# Reading a minibinder's interface with ATP synthase subunit s

Our starting design is a 63-residue minibinder whose four helices lie against a largely helical surface of mitochondrial ATP synthase subunit s from Asterozoa. Every structure and binding outcome here is computed, not measured.

Target sequence: MAAFLKRLFTEGKRTTHTGHWSYPTVRHLWGMLNAVFNKVDYARIKEIGPDQAAAEWLVRCGAAVKFKKVKDWDTDYNLLPRGPSGRFFIEEVDATDSCIMNIGFDYFIGLDHLRSLKLHHCTYLRDTCVSRLDILKDSLEEIQLSSCGDISDAGLVSLHKLHKLKHLFLCDLPAVKDIDSVLKTLGTALPSCEIRYLSLEGRKDLKKLGIDKEFFS

Starting binder: MKFLEFIKRLLTPSNYEIFKKIGEKFKKKYPEITDEELIEEFYKEYGHRKYSRKTLKEFLKEQ

The two are predicted to dock like this:
């Protein structure tokens, strides 16, 4: 017993995959890093423009960005354009598994070409984040909100301000209490928007694989 | 500090100066946690982001 416990502690320190000393301590460090990742650097925005600065924020948070007229998604922070160029405009964002949070949403200001936003498994998103998407009301045409556990009915209803929205996809939103009432409210406010809702009740395998495969195949 | 040099590649200069102070305090409080261990734990937490895997491998080869 004692030799097993000593080995476990030693291996944990060497392999860093145990939770005995490093896991709770290191998790606090990641919380602080996530906050720094999301801190808006207004001087940087002024230097390189809103699209390139937002791409830096999104990609360091784990999102992928697709620039207008660029065929590939950008997913590597160190390969992003560094200086002002005036040629890079974000058209699409896939924020799957990213650590974006409310304090970073001023980076969306001035993204005049952003038309598609996928918010899948974004554990830091709250209703306030969804309400702030009205920053994008003049460009945003497509939203996916899926597997975001803290988004409630009020957050979804706030999307009524997005009058250019053509497609809204909602899936696996466990904090939503009355989806039928939400869909009715949004359908009235956004009559030209195709609104889709998928319940994952009894389909837990889709959560492991990401729900977007079924909806975008 | 090898871990902080890695993180510097992921931040703007001004945001790095904020995190540098946090990271220095963390290393002072927990000196037994090596930079290699921190980089591996970063990979576990952030490694689903493709940039982190490629950047981690390239950084480790430079050392």
């Amino acid at each position: 017993m004692a030799a097993f416990l000593k080995r476990l502690f030693t291996e944990g320190k060497r392999t860093t995959h145990t939770g005995h000393w490093s896991y709770p301590t290191v998790r606090h460090l990641w919380g602080m890093l996530n906050a720094v990742f999301n801190k808006v650097d207004y001087a940087r925005i002024k230097e390189i423009g809103p699209d390139q600065a937002a791409a830096e924020w999104l990609v360091r948070c784990g999102a992928a960005v697709k620039f207008k007229k660029v065929k590939d998604w950008d997913t590597d922070y160190n390969l992003l354009p560094r200086g002002p160029s005036g040629r890079f405009f974000i058209e699409e964002v896939d924020a799957t598994d990213s650590c974006i949070m409310n304090i970073g949403f001023d980076y969306f200001i001035g993204l005049d070409h952003l038309r598609s936003l996928k918010l899948h498994h974004c554990t830091y998103l709250r209703d306030t984040c969804v309400s702030r998407l009205d920053i994008l009301k003049d460009s945003l045409e497509e939203i996916q909100l899926s597997s975001c556990g803290d988004i409630s009915d009020a957050g979804l209803v706030s999307l009524h301000k997005l009058h250019k929205l053509k497609h809204l996809f909602l899936c696996d939103l466990p904090a939503v209490k009355d989806i039928d009432s939400v869909l009715k409210t949004l359908g009235t406010a956004l009559p030209s928007c195709e609104i889709r809702y998928l319940s994952l009740e009894g389909r837990k395998d889709l959560k492991k694989l990401g729900i977007d495969k079924e909806f975008f195949s | 500090m090898k871990f902080l040099e890695f993180i510097k590649r992921l931040l703007t200069p001004s945001n790095y100066e904020i995190f540098k102070k946090i990271g220095e305090k963390f290393k002072k409080k927990y000196p037994e946690i090596t930079d290699e261990e921190l980089i591996e734990e970063f990979y576990k937490e952030y490694g689903h982001r493709k940039y982190s895997r490629k950047t981690l491998k390239e950084f480790l080869k430079e050392q």

Binder F3, I7, L10, L11, F19 and F42 cover a hydrophobic strip formed by target L29, W30, L33, V36 and F37. Binder Y46 joins them and hydrogen-bonds to target N34 and the W30 backbone. To one side, binder F26 and Y30 meet target T25; to the other, binder R49 and Y51 reach the region around target R60.

## The polar rim

Is the R9->K + K44->A + H48->Y mutant a weaker or stronger partner than the starting design?

Prediction: weaker, so the start remains the running best. Binder positions 44 and 48 lose faint contacts with target T16 and D97, respectively. The pose shifts, and binder R49 leaves target C61 and G62. We cannot single out one substitution as the cause.

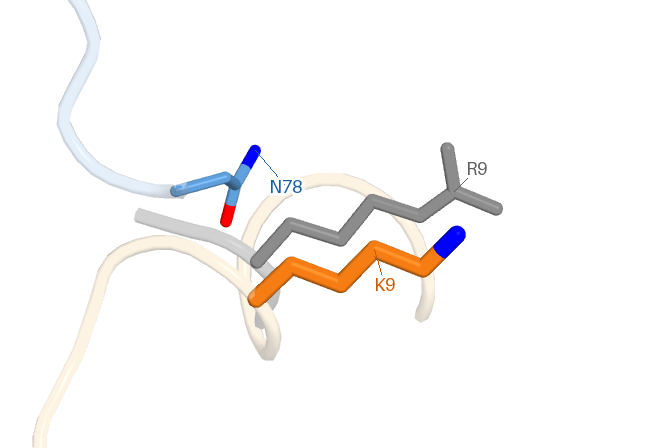
Binder R9->K near target N78, with the old side chain gray, the new one orange and the target blue. Each close-up shows one of several predicted models, with close polar atoms joined by dashes; the text goes by what most predictions agree on, which may be fewer bonds.

Would you keep T12->S + K50->R + S52->H or drop it?

Prediction: keep it; binding improves, making this the running best. Binder S52 has no stable contact, whereas H52 rests against target F37 and C61 and hydrogen-bonds to the R60 backbone. Binder position 12 gives up its hydrogen bond to target D41, and position 50 stays peripheral. The histidine plausibly helps, but its effect is not isolated, and the pose also moves.

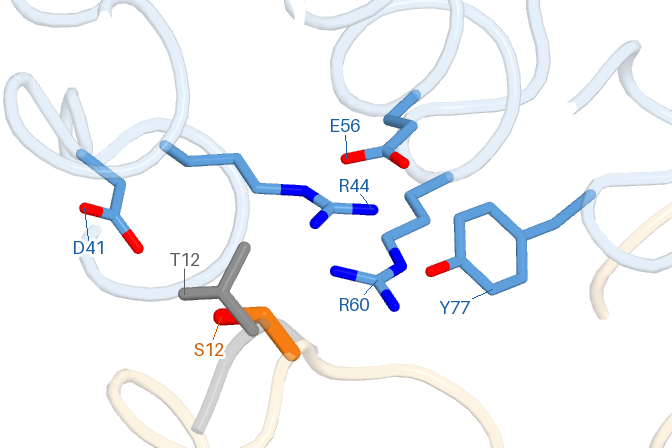
Binder T12->S with target D41, R44, E56, R60 and Y77.

## Around target V36 and F37

Does L10->M + L11->W + E40->Q improve binding?

Prediction: no, it makes binding far worse, and we discard it. Binder M10 still meets target F37, binder W11 adds target L33, and binder Q40 gains a hydrogen bond to target T15. Meanwhile, binder F3 loses target L29. The bulky tryptophan may disturb the fit, though any of the three could contribute.

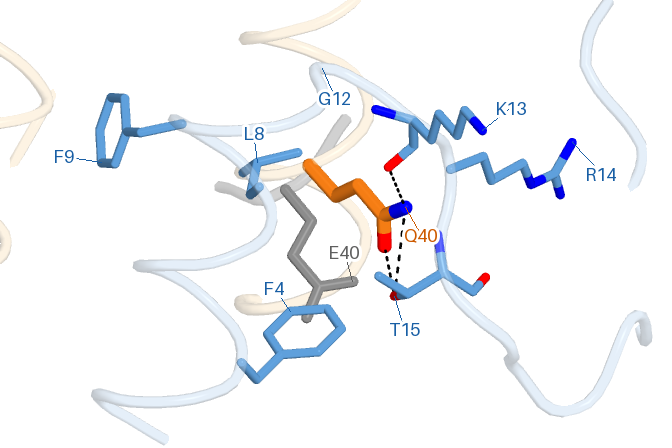
Binder E40->Q with nearby target residues, including L8 and T15.

Is binding preserved, improved or reduced following N15->Q?

Prediction: improved, and Q15 joins the running best. Both amides touch target V36 and hydrogen-bond to its backbone, but binder L11 now also reaches target L33. Glutamine's extra methylene may let the neighboring side chains settle while preserving the bond.

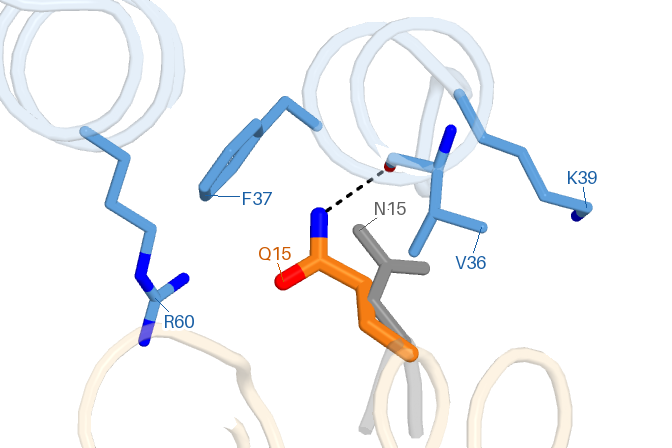
Binder N15->Q with target V36, F37, K39 and R60.

Does L11->F make a weaker or stronger partner?

Prediction: weaker, it appears, so leucine stays. Either side chain contacts target L33, V36 and F37, and binder Q15 even gains a hydrogen bond to target R60. The contacts do not explain the loss; perhaps a rigid ring fits this surface less comfortably.

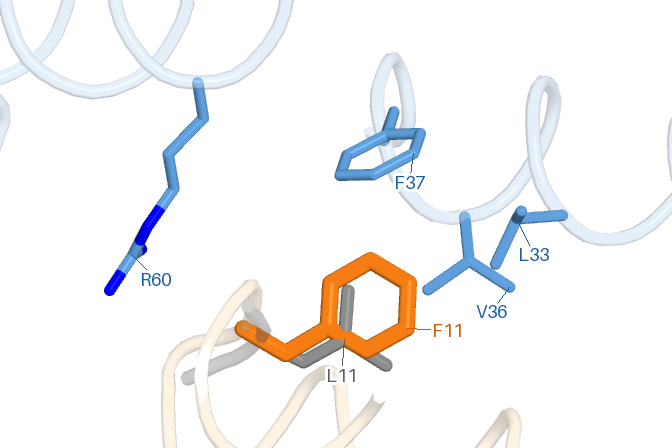
Binder L11->F with target L33, V36, F37 and R60.

## The binder's third helix and following loop

Would you keep or drop E45->D + H48->L + R53->K?

Prediction: drop it; binding suffers. The shorter acid at binder position 45 trades a hydrogen bond to target Y124 for bonds to target Y23 and W30. Binder L48 only grazes target D97, binder position 53 loses target F9, and binder Y46 sits less closely against target N34. The new bonds apparently do not repay these losses.

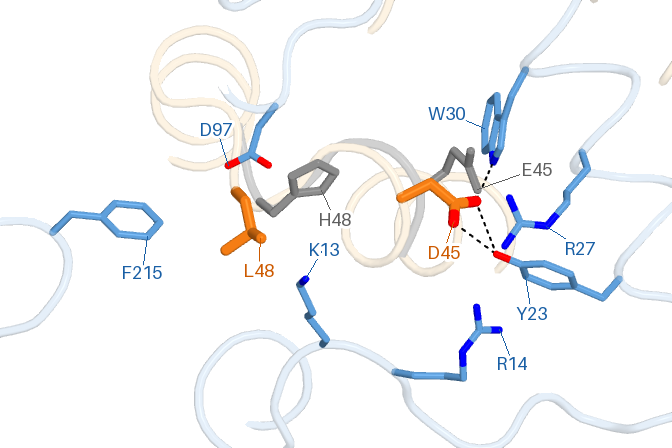
Binder E45->D + H48->L with target residues including Y23, W30 and D97.

Does Y46->F improve binding?

Prediction: no, it is roughly neutral, and we retain tyrosine. The hydrogen bonds to target W30 and N34 vanish with the hydroxyl, while the ring still lies against target W30, L33 and N34. This suggests that the ring does most of the work.

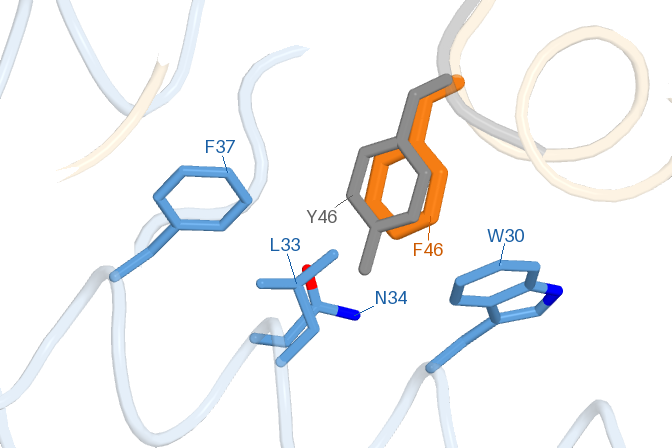
Binder Y46->F with target W30, L33, N34 and F37.

After E37->D, is binding preserved, improved or reduced?

Prediction: preserved, with the running best unchanged. Glutamate touches and hydrogen-bonds to target W21, while the shorter aspartate makes no lasting contact. That interaction seems dispensable.

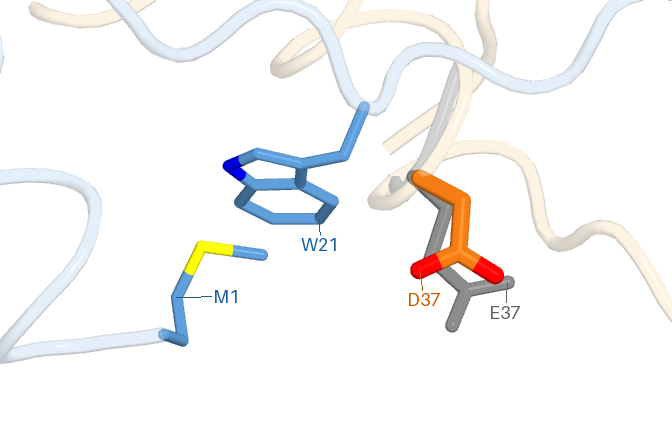
Binder E37->D with target M1 and W21.

Is the R49->A mutant a weaker or stronger partner?

Prediction: stronger, and we carry it forward. Alanine gives up arginine's contact with target S98 and its hydrogen bond to the target D97 backbone, yet still meets target G62 and D97. Binder Y46 now reaches target C99. A small side chain may let the binder nestle more easily against these target loops.

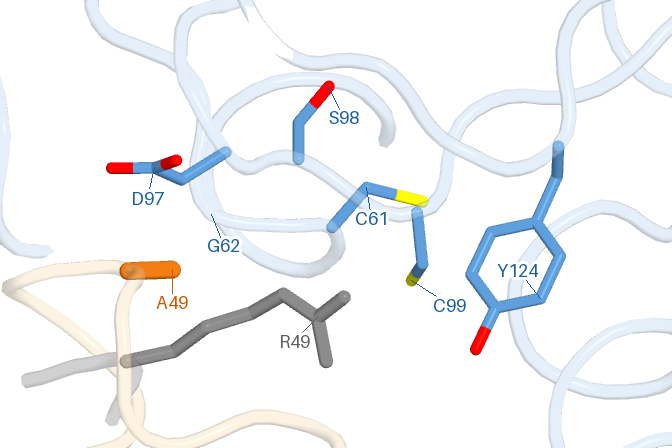
Binder R49->A with target C61, G62, D97, S98, C99 and Y124.

## The binder's fourth helix

Would you keep K57->F or drop it?

Prediction: either way; binding hardly shifts, so lysine stays. Phenylalanine finds target L5 where lysine has no regular partner, but this added hydrophobic contact brings no evident benefit.

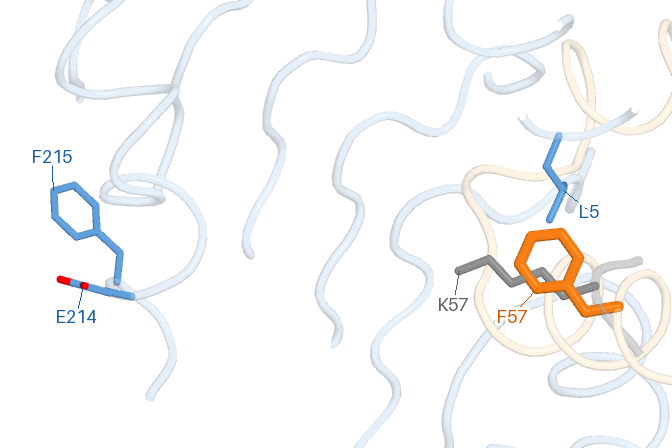
Binder K57->F with target L5, E214 and F215.

Does K57->M improve binding?

Prediction: no, it is about neutral and is not adopted. Like lysine, methionine makes no persistent target contact, suggesting that the charge here matters little.

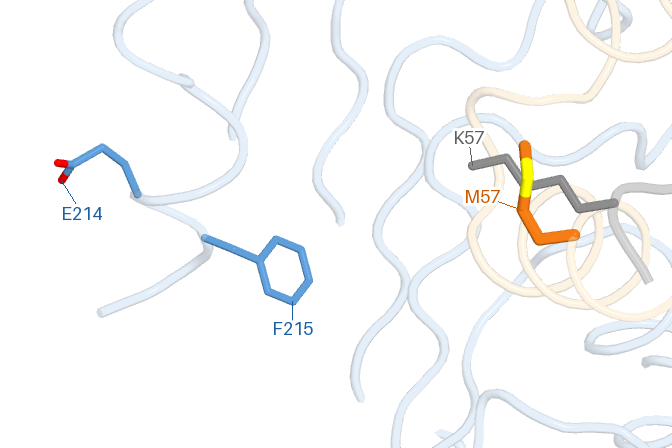
Binder K57->M with target E214 and F215.

## The hydrophobic strip and its borders

Is binding preserved, improved or reduced following F19->N + Y30->F + E37->L?

Prediction: greatly reduced, and we discard the mutant. It cannot be placed reliably on the target, so its contacts are unknown. In the running best, binder F19 covers target L29, L33 and V36, while binder Y30 and E37 meet target T25 and W21, respectively. Putting polar asparagine into the hydrophobic strip is a likely cause, though it is not tested alone.

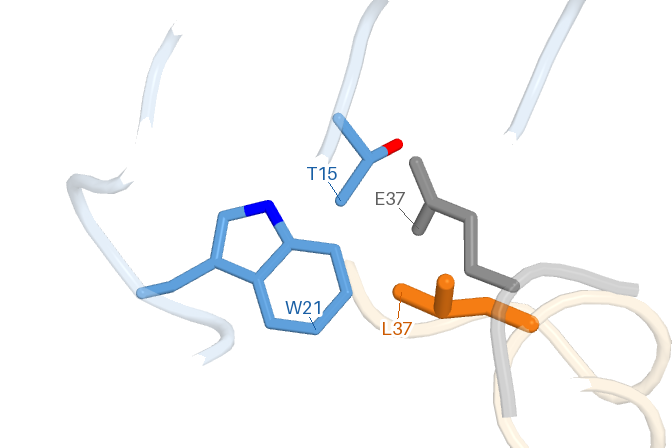
Binder E37->L with target T15 and W21, the mutant laid onto the earlier design's pose.

Is the L10->Y mutant a weaker or stronger partner?

Prediction: far weaker, so leucine remains. Tyrosine still touches target F37, but the backbone hydrogen bond from this position to target R60 disappears, and binder L60 loses target F4. The larger, more polar side chain may change how the binder sits.

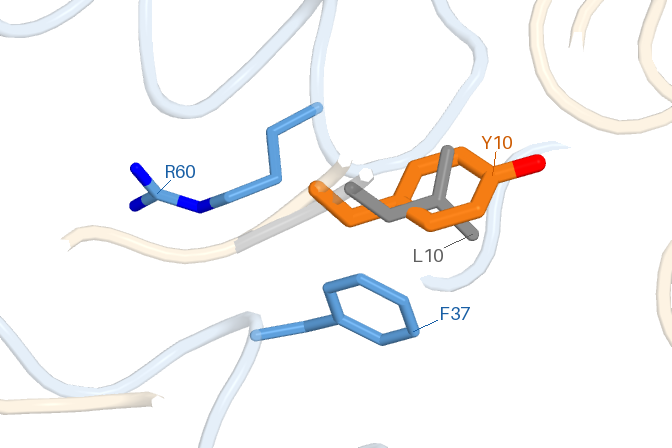
Binder L10->Y with target F37 and R60.

Would you keep or drop S12->T + Y46->F + A49->L?

Prediction: drop it; binding suffers badly. Binder position 12 still only brushes target R60. Binder F46 loses tyrosine's hydrogen bonds and exchanges target L33 and C99 for F37 and Y124. Binder L49 leaves target G62 and spreads across target D97, S98 and C99. Since Y46->F alone is neutral in an earlier background, crowding at 49 is a reasonable suspect, although the substitutions may interact.

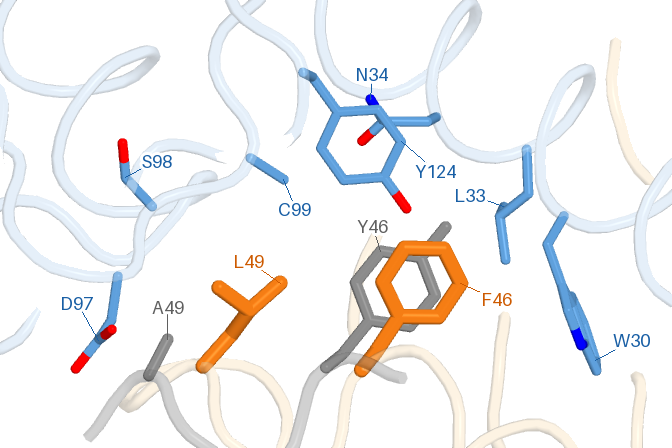
Binder Y46->F + A49->L with target W30, L33, N34, D97, S98, C99 and Y124.

Does S14->I improve binding?

Prediction: no, it changes little, and serine stays. Both residues merely skim target D41, which offers a hydrophobic side chain little to work with.

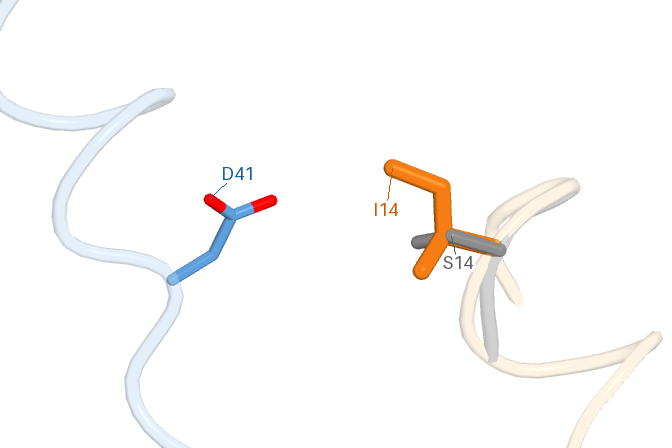
Binder S14->I with target D41.

Does Y46->W preserve, improve or reduce binding?

Prediction: it reduces binding, so we keep tyrosine. Tryptophan covers the same target residues without tyrosine's hydrogen bonds. Binder R50 gains contacts, but binder A49 loses target G62 and D97, and binder H52 loses its bond to the target R60 backbone. Because phenylalanine alone is tolerated, bulk seems a likelier cause than the missing hydroxyl.

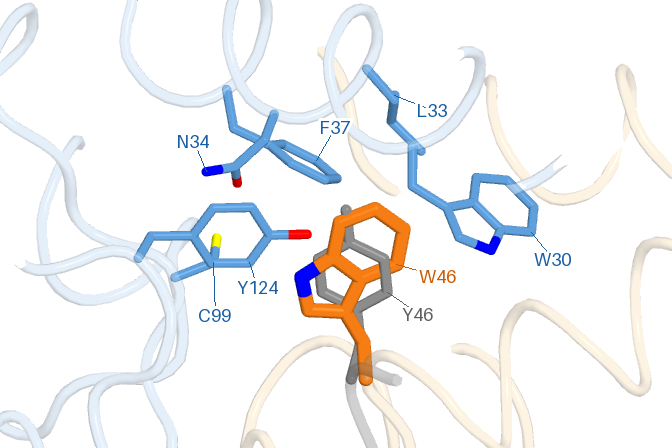
Binder Y46->W with target W30, L33, N34, F37, C99 and Y124.

Is the F26->Y mutant a weaker or stronger partner?

Prediction: apparently neither, and phenylalanine stays. Tyrosine retains target T25 and L29, adds target V26 and hydrogen-bonds to T25. However, binder I33 and E37 lose target W21, so gains and losses may cancel.

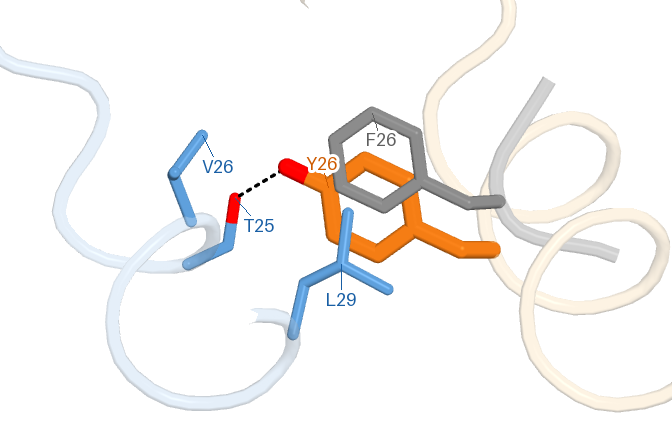
Binder F26->Y with target T25, V26 and L29.

## The whole interface

The overall best design carries T12->S + N15->Q + R49->A + K50->R + S52->H. It is predicted to bind far better than the start, with a confidently modelled interface.

Final binder: MKFLEFIKRLLSPSQYEIFKKIGEKFKKKYPEITDEELIEEFYKEYGHARYHRKTLKEFLKEQ

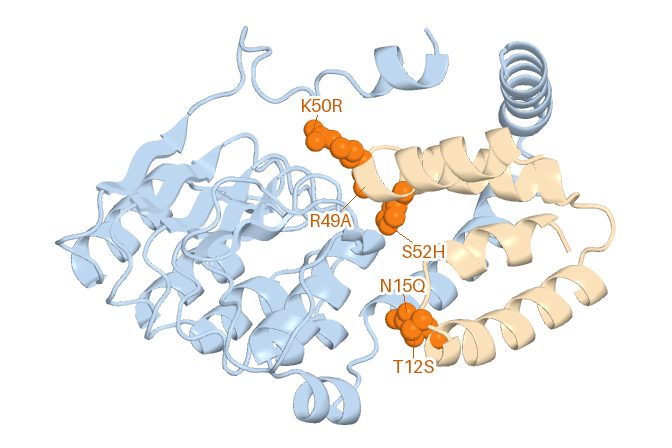
The final complex, with the target pale blue, the binder pale orange and side chains that differ from the start as orange spheres.

What, then, does this target want? The predictions favor hydrophobic cover for its strip from L29 to F37, supplied by binder F3, I7, L10, L11, F19, F42 and Y46. Within that binder surface, they favor leucine at 10 and 11, a tyrosine-sized ring at 46 and probably phenylalanine at 19. Positions 3, 7 and 42 remain untested.

Around the strip, the predictions favor binder glutamine at 15 to reach the target V36 backbone, and a small alanine at 49 beside target G62 and D97. Binder H52, bonded to the target R60 backbone, is favored in company with binder S12 and R50.

They argue against aromatic rings at binder 10 and 11, tryptophan at 46 and, less certainly, a polar residue at 19 or leucine at 49. The single substitutions tried at binder 14, 26, 37 and 57 make little difference. On this surface, predicted binding seems to depend more on side chains of a fitting size than on extra contacts.